# Designing a nanobody against a Bacteroidia transcriptional repressor

The target is a transcriptional repressor from a Bacteroidia bacterium.

Target sequence: MDVHKHILRDKISTGGLKVTPQRVAILETLVQMKNHPTADNIYSKLQKQQPNISLGTVYKTLETLATHGIINKVNTDTGLLRYDAITENHHHLICIDKQDISDYFDQDLDRLLTEYFTHHPIPGFTIKHLKLHIIGSFTRNHKH

Starting nanobody, numbered sequentially along the chain: EVQLVESGGGLVQAGGSLRLSCVASGITIKYLLLAWYRQPPGNERDWVATILEEFVLYADSVKGRFTVSRDNAKNTLYLQMNSLEPEDTATYYCWDFRNNIWGQGTLVTVSS

Co-folded model of the target and the binder:
């Protein structure tokens, strides 16, 4: 049963975009990938099933999906743009040793940040999201 | 190694409630497309529900009675089953779309 495509179509439609096979295929590819892939990574995987797709089309589609909040972009100091299928607010661990990005979920941290700005509002500024880049390295006993 | 383990099945009277758990290891469930399926005795696996972030879809036969949720801190997917009917008797499985991995299943028996 092909139920996963149904939920992907709902995600695209909720974001205000016309549902097309191309948008579904690119979103499906991103959801299936384990890391925060670049557009090239997504293109390489998708090209096996759709050999006529161009990298330019992949880039354009990813930008459109991100602009409509269907996926997120993750910028790093390396200059390569990465993509994240998760749109729920969360943080990232940025490992300086390997230039890897990991998701970090911490409800206590989120509550602390919200409480802080409730009591210390930034004059004339409305906060929509708080996203931390937590930069560091894993301990040397961490194995792959 | 990705592994899914279901638990919480058992014998329950019609009209009763039961909560199933699916604990994941080797993956973080927060952003995964995960699903519940069930296999009634002598039948094929039937789709029950699918979750991706805030989006949830339910089979018509369980809509309004079953609720899917997850606890990201415990890396666990839940299926809350209310108003159970004998037709809900089945082995329930969780499924991970990315890795195409199934759990071993947990048996739910609903008696009249």

All structures and outcomes here come from computed predictions of the interface, not from measurements.

## The CDR1 and CDR2 loops

**Problem 1.** The starting nanobody, our first template, has no reliable modelled pose. How does it fare with phenylalanine in place of Tyr31, serine in place of Leu52, arginine in place of Phe55 and tyrosine in place of Arg98?

**Solution.** The design ranks lower, so the template stays. Its placement is also uncertain, leaving no contacts to explain the result.

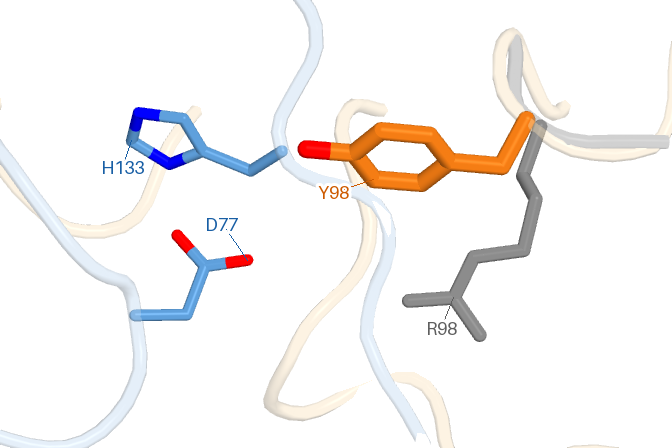
Tyrosine (orange) in place of Arg98 (gray), with target Asp77 and His133 (blue) and the old binder laid onto the new pose. Only one of the repeated predictions is pictured each time, with dashes for its possible hydrogen bonds; the discussion ignores those that don't recur across predictions.

**Problem 2.** What happens to the same template with asparagine in place of Thr28, arginine in place of Lys30 and alanine in place of Leu57?

**Solution.** The modelled interaction gets stronger, and this design becomes the template. A credible pose emerges: Arg30 forms a salt bridge with target Glu88, Asn28 grazes target Phe105, and Ala57 rests against target His6. The bridge may help fix the orientation, but no mutation is tested alone.

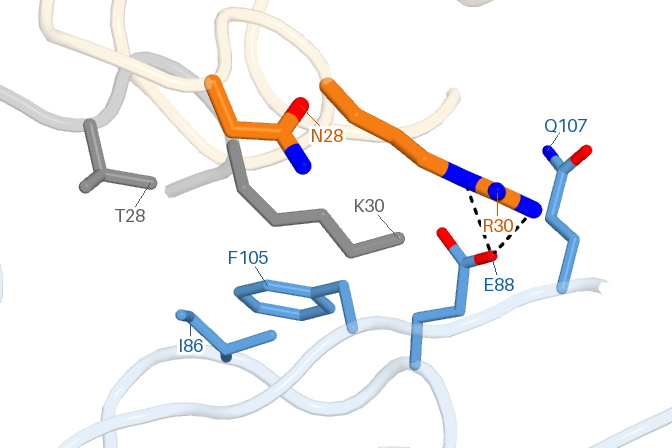
Arginine in place of Lys30 and asparagine in place of Thr28, with target Ile86, Glu88 and Phe105.

**Problem 3.** Binder Glu53 forms a salt bridge with target Lys11 and hydrogen bonds with target Thr87, including its backbone. What does serine in place of Glu53 do?

**Solution.** Predicted affinity falls, and Glu53 stays. The pose becomes uncertain, probably because serine lacks the charge and reach to link those partners.

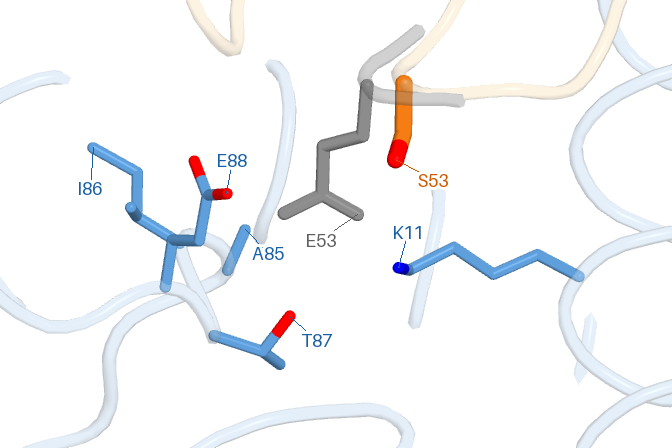
Serine in place of Glu53, with target Lys11, Thr87 and Glu88.

**Problem 4.** Binder Asn28 grazes target Phe105; Leu33 meets target His4, Ile7 and Val31; and Phe55 covers target Ile7, Asp10, Lys11 and Thr14. What follows from valine in place of Asn28, tyrosine in place of Leu33 and threonine in place of Phe55, together with serine in place of Glu53?

**Solution.** This design ranks far lower and is dropped. No dependable pose remains. Ser53 is already unfavorable alone, and the other mutations may add to the cost by disturbing nonpolar packing.

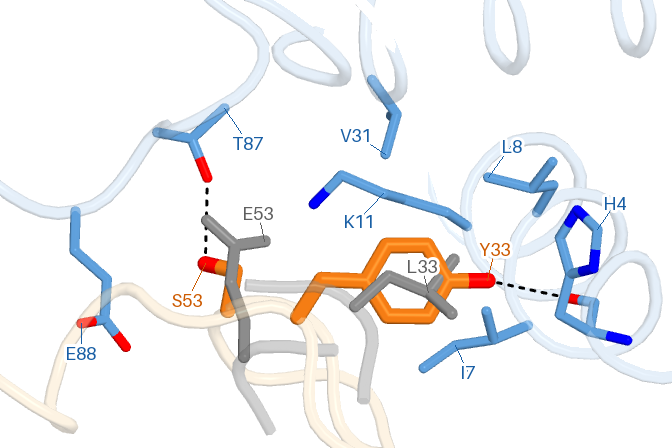
Tyrosine in place of Leu33 and serine in place of Glu53, with target His4, Ile7, Lys11 and Thr87.

**Problem 5.** Binder Leu52 touches target Ile7. What is the effect of phenylalanine in place of Leu52?

**Solution.** Predicted affinity rises, and Phe52 joins the template. The ring keeps target Ile7 and also reaches target Leu8, Lys11 and Val31, apparently filling a largely hydrophobic space that leucine leaves partly empty.

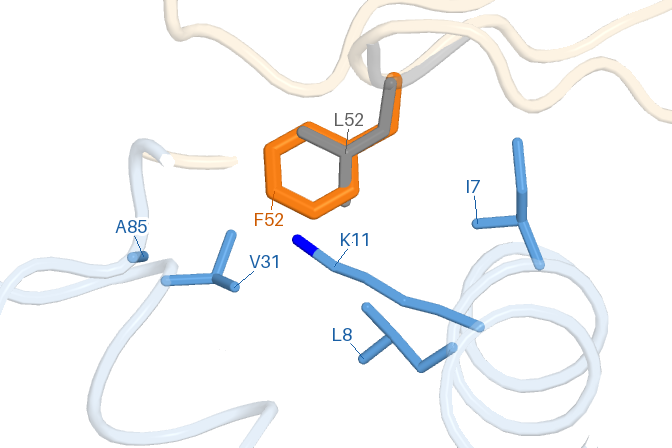
Phenylalanine in place of Leu52, with target Ile7, Leu8, Lys11 and Val31.

**Problem 6.** Binder Tyr31 lies against target Ile86 and Phe105. How does leucine in place of Tyr31 compare?

**Solution.** It outperforms the template by a wide margin in silico and is carried forward. Leu31 contacts target Asp103 and Phe105. Elsewhere, binder Phe52 and Glu53 gain contact with target Ile86, and binder Leu33 with target Val31. The smaller side chain may let both loops settle closer.

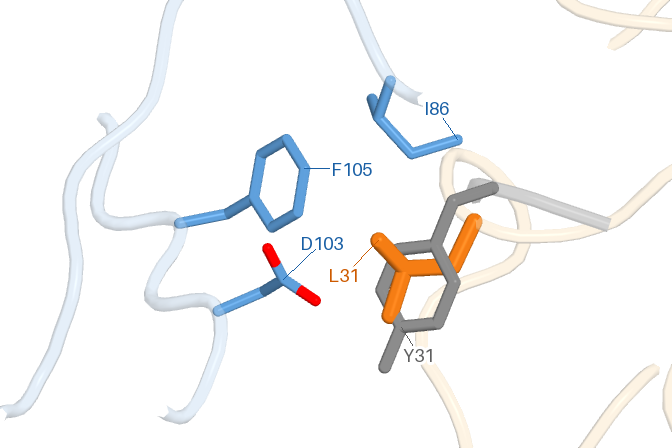
Leucine in place of Tyr31, with target Ile86, Asp103 and Phe105.

## Side chains of CDR3 and CDR2

**Problem 7.** In CDR3, Asn99 hydrogen bonds to target Lys34. What comes of aspartate in place of Asn99?

**Solution.** The ranking is essentially unchanged, and the template keeps Asn99. Asp99 makes a salt bridge with target Lys34, while binder Leu33 loses target Leu8. Charged groups pay to shed water, so a salt bridge may be worth little more than the hydrogen bond it replaces.

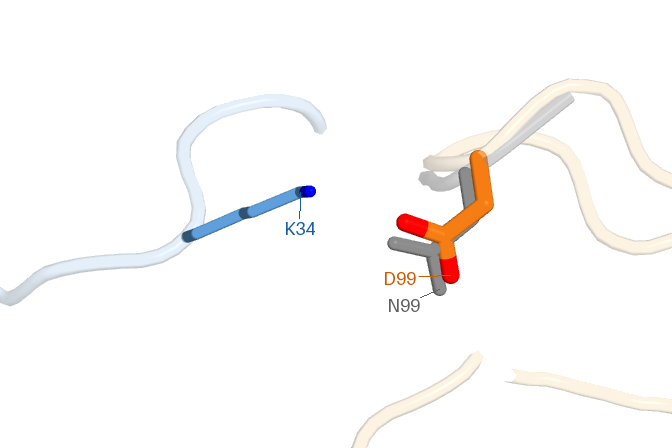
Aspartate in place of Asn99, with target Lys34.

**Problem 8.** Binder Glu53 now engages target Lys11, Ile86, Thr87 and the backbone of Glu88. How does tyrosine in place of Glu53 fare?

**Solution.** The modelled interaction gets much weaker, so Glu53 remains. The nanobody can no longer be placed with confidence. Like serine, the bulky neutral ring presumably cannot pair with lysine while accepting backbone hydrogen bonds.

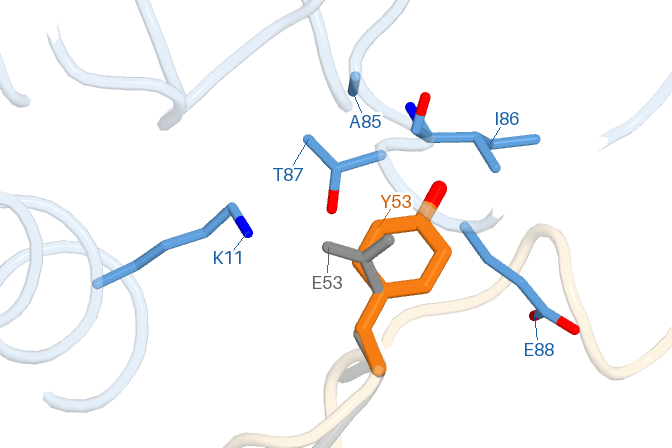
Tyrosine in place of Glu53, with target Lys11, Ile86, Thr87 and Glu88.

**Problem 9.** Binder Phe55 lies along a target helix at Ile7, Asp10, Lys11 and Thr14. What about histidine in place of Phe55?

**Solution.** Predicted affinity holds about level, and Phe55 stays. His55 keeps all those contacts except target Asp10, suggesting that a smaller, more polar ring covers this surface adequately.

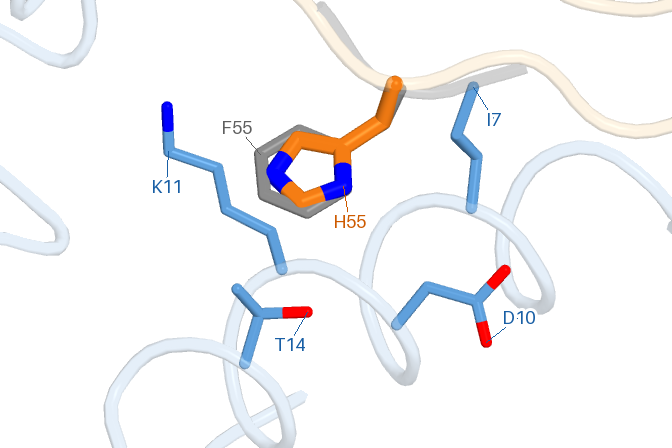
Histidine in place of Phe55, with target Ile7, Asp10, Lys11 and Thr14.

**Problem 10.** Binder Glu54 has no steady partner, Ala57 brushes target Ile7, Arg98 meets target Gln32 and Lys34, and Asn99 bonds to that lysine. What results from glycine in place of Glu54, leucine in place of Ala57, glutamine in place of Arg98 and aspartate in place of Asn99?

**Solution.** The design ranks higher, and all four mutations enter the template. Leu57 contacts target His6 and Ile7, Gln98 adds target Val31, and Asp99 bridges to target Lys34; Gly54 has no steady partner. Binder Ile27 gains target Lys34, while binder Leu33 loses target Val31. Fuller packing and less positive charge beside the lysine are plausible causes, but credit cannot be assigned, and Asp99 alone made little difference.

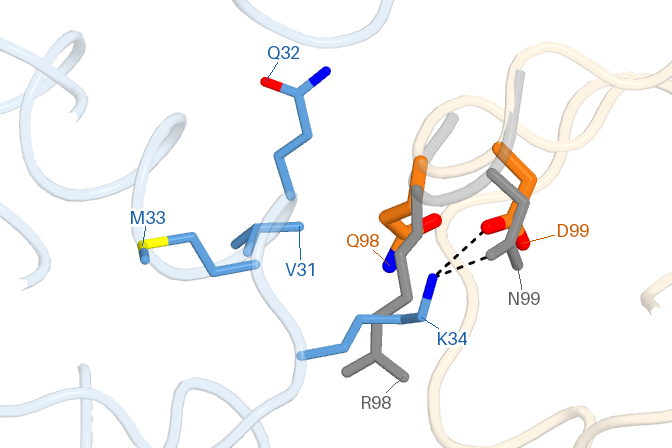
Glutamine in place of Arg98 and aspartate in place of Asn99, with target Val31, Gln32 and Lys34.

## CDR1 beside target Phe105

**Problem 11.** Binder Asn28 rests against target Phe105. What does methionine in place of Asn28 do?

**Solution.** Predicted affinity falls sharply, and Asn28 is retained. Met28 finds no steady contact. Binder Arg30 leaves target Glu88 and Phe105 for target Lys34, Ile86 and a salt bridge with Asp84, while binder Ile27 loses target Lys34. Asparagine may therefore help position the whole loop.

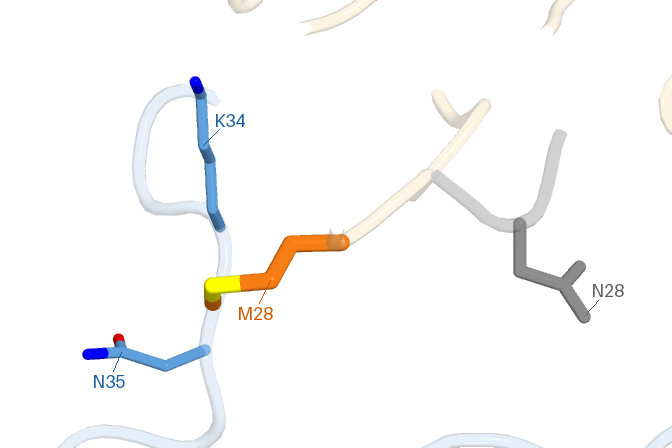
Methionine in place of Asn28, with target Lys34 and Asn35 and the old binder laid onto the new pose.

**Problem 12.** Binder Asn28 touches target Phe105; Phe52 sits among target Ile7, Leu8, Lys11, Val31 and Ile86; and binder Asn100 has no steady contact. How do threonine in place of Asn28, leucine in place of Phe52 and aspartate in place of Asn100 perform?

**Solution.** Together they underperform in silico and are set aside. Leu52 reaches only target Ile7 and Lys11, Thr28 moves to target Lys34, and Asp100 remains unengaged. Binder Arg30 again loses target Glu88 and Phe105. Both thinner packing and a shifted CDR1 could contribute.

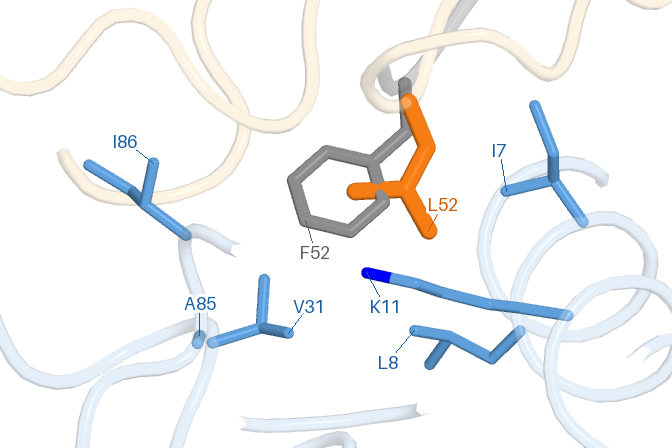
Leucine in place of Phe52, with target Ile7, Leu8, Lys11, Val31 and Ile86.

## Along the target's N-terminal helix

**Problem 13.** Binder Leu33 contacts target His4, Ile7 and Leu8, and binder Leu57 contacts target His6 and Ile7. Binder Glu53 and Asp99 pair with target Lys11 and Lys34, respectively. What happens with histidine in place of Leu33, glycine in place of Glu53, lysine in place of Leu57 and asparagine in place of Asp99?

**Solution.** The design ranks far below the template, which stands. No trustworthy pose survives. Losing Glu53 is a likely cause, given the earlier single mutations, though replacing two leucines with polar residues may also matter.

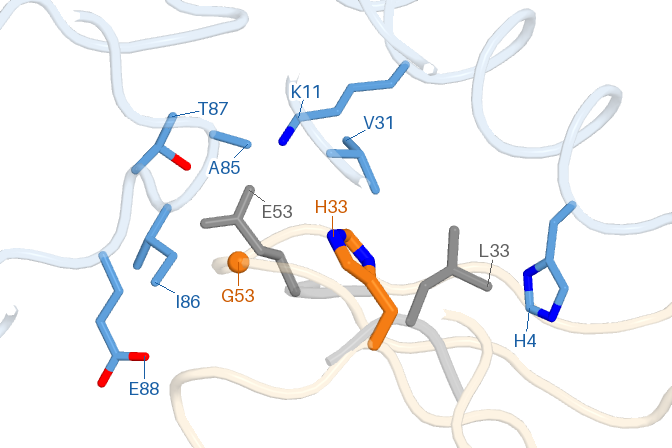
Glycine in place of Glu53 and histidine in place of Leu33, with target His4, Lys11, Val31 and Thr87.

**Problem 14.** Binder Phe55 and Leu57 cover the target helix between His6 and Thr14, and binder Asp99 pairs with target Lys34. What follows from tyrosine in place of Phe55, arginine in place of Leu57 and asparagine in place of Asp99?

**Solution.** The modelled interaction weakens, and the template is unchanged. Tyr55 preserves the ring's contacts, Arg57 trades target Ile7 for a salt bridge with target Asp10, and Asn99 only skims target Lys34. Binder Phe52 loses target Lys11, while binder Arg70 bridges to target Glu88 and binder Gln98 bonds to target Val31's backbone. The new polar contacts seem not to repay the lost packing.

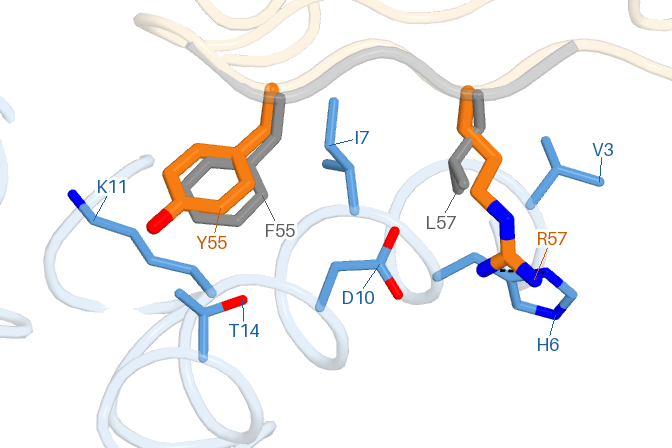
Tyrosine in place of Phe55 and arginine in place of Leu57, with target His6, Ile7, Asp10 and Lys11.

**Problem 15.** Binder Val56 makes only glancing contact with target Ile7. What is the effect of glycine in place of Val56?

**Solution.** Predicted affinity falls steeply, so Val56 stays. Gly56 still grazes target Ile7, binder Leu31 loses target Ile86, and binder Gln98 gains a hydrogen bond to target Val31's backbone. These changes hardly explain so large a drop; perhaps valine braces CDR2 and flexible glycine loosens it.

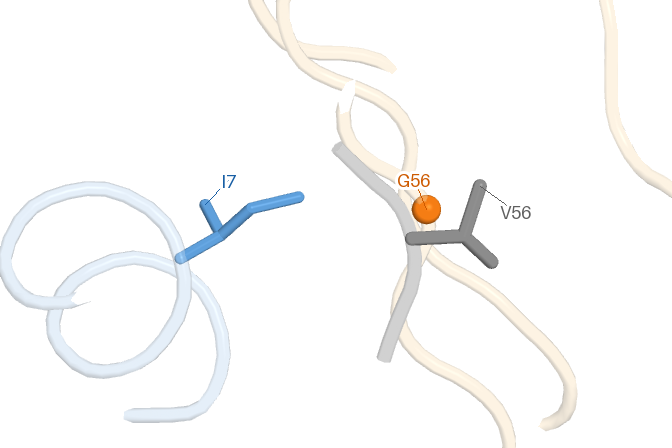
Glycine in place of Val56, with target Ile7.

**Problem 16.** Binder Leu32 brushes target Lys34, Glu53 links target Lys11 to the Ile86–Glu88 loop, and Leu57 meets target His6 and Ile7. How do phenylalanine in place of Leu32, aspartate in place of Glu53 and alanine in place of Leu57 compare?

**Solution.** This design ranks lower and is not kept. Phe32 leans on target Lys34, and Ala57 retains only target Ile7. Asp53 preserves glutamate's contacts but brings its negative charge close to target Glu88. Binder Ile27, Asn28 and Leu31 lose contacts, while binder Phe52, Arg70 and Gln98 gain some. Repulsion and reduced packing are both possible causes.

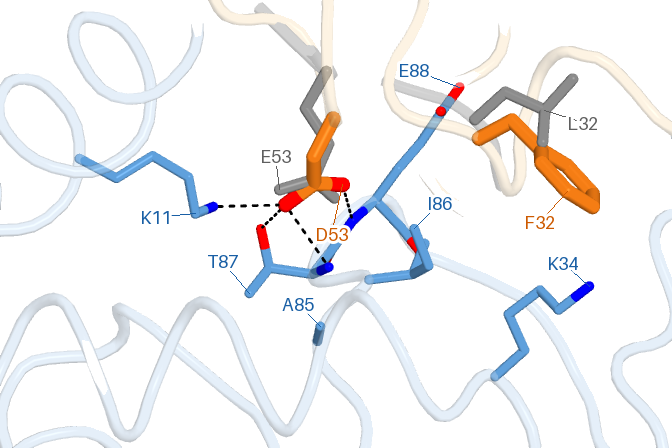
Aspartate in place of Glu53 and phenylalanine in place of Leu32, with target Lys11, Lys34, Thr87 and Glu88.

## The whole interface

Design 10 is the best overall, ranking far above the start with a confidently predicted interface. It differs from the start by Asn28, Arg30, Leu31, Phe52, Gly54, Gln98 and Asp99.

Final sequence: EVQLVESGGGLVQAGGSLRLSCVASGINIRLLLLAWYRQPPGNERDWVATIFEGFVLYADSVKGRFTVSRDNAKNTLYLQMNSLEPEDTATYYCWDFQDNIWGQGTLVTVSS

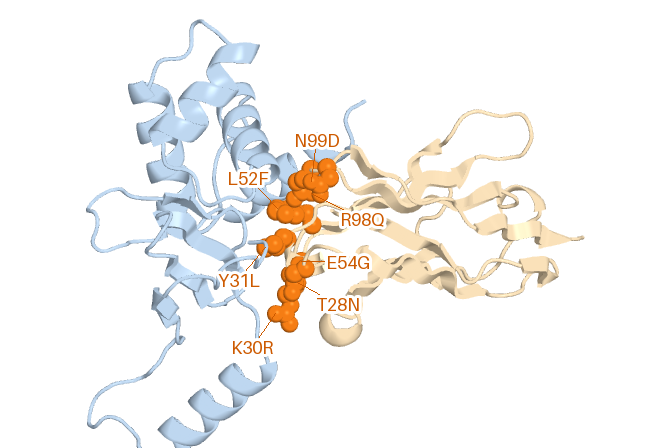
The final complex, with the target pale blue, the binder pale orange and side chains that differ from the start as orange spheres.

The predictions favor hydrophobic cover for the target helix around Ile7, supplied by binder Leu33, Phe52, Leu57 and a ring at 55, where histidine does about as well as phenylalanine. Binder Trp47, Thr50 and Phe97 extend this surface but are untested. Size preferences are local: phenylalanine outranks leucine at 52, whereas leucine far outranks tyrosine at 31.

Among polar residues, they favor binder Glu53, linking target Lys11 to the backbone of target Thr87 and Glu88, and binder Asn28 with Arg30, facing target Phe105 and Glu88. Binder Gln98 and Asp99 fit beside target Lys34, though neither shows a benefit alone.

The predictions argue against replacing Glu53, disturbing Asn28 or putting glycine at 56, and against assuming that an added salt bridge will make up for lost packing.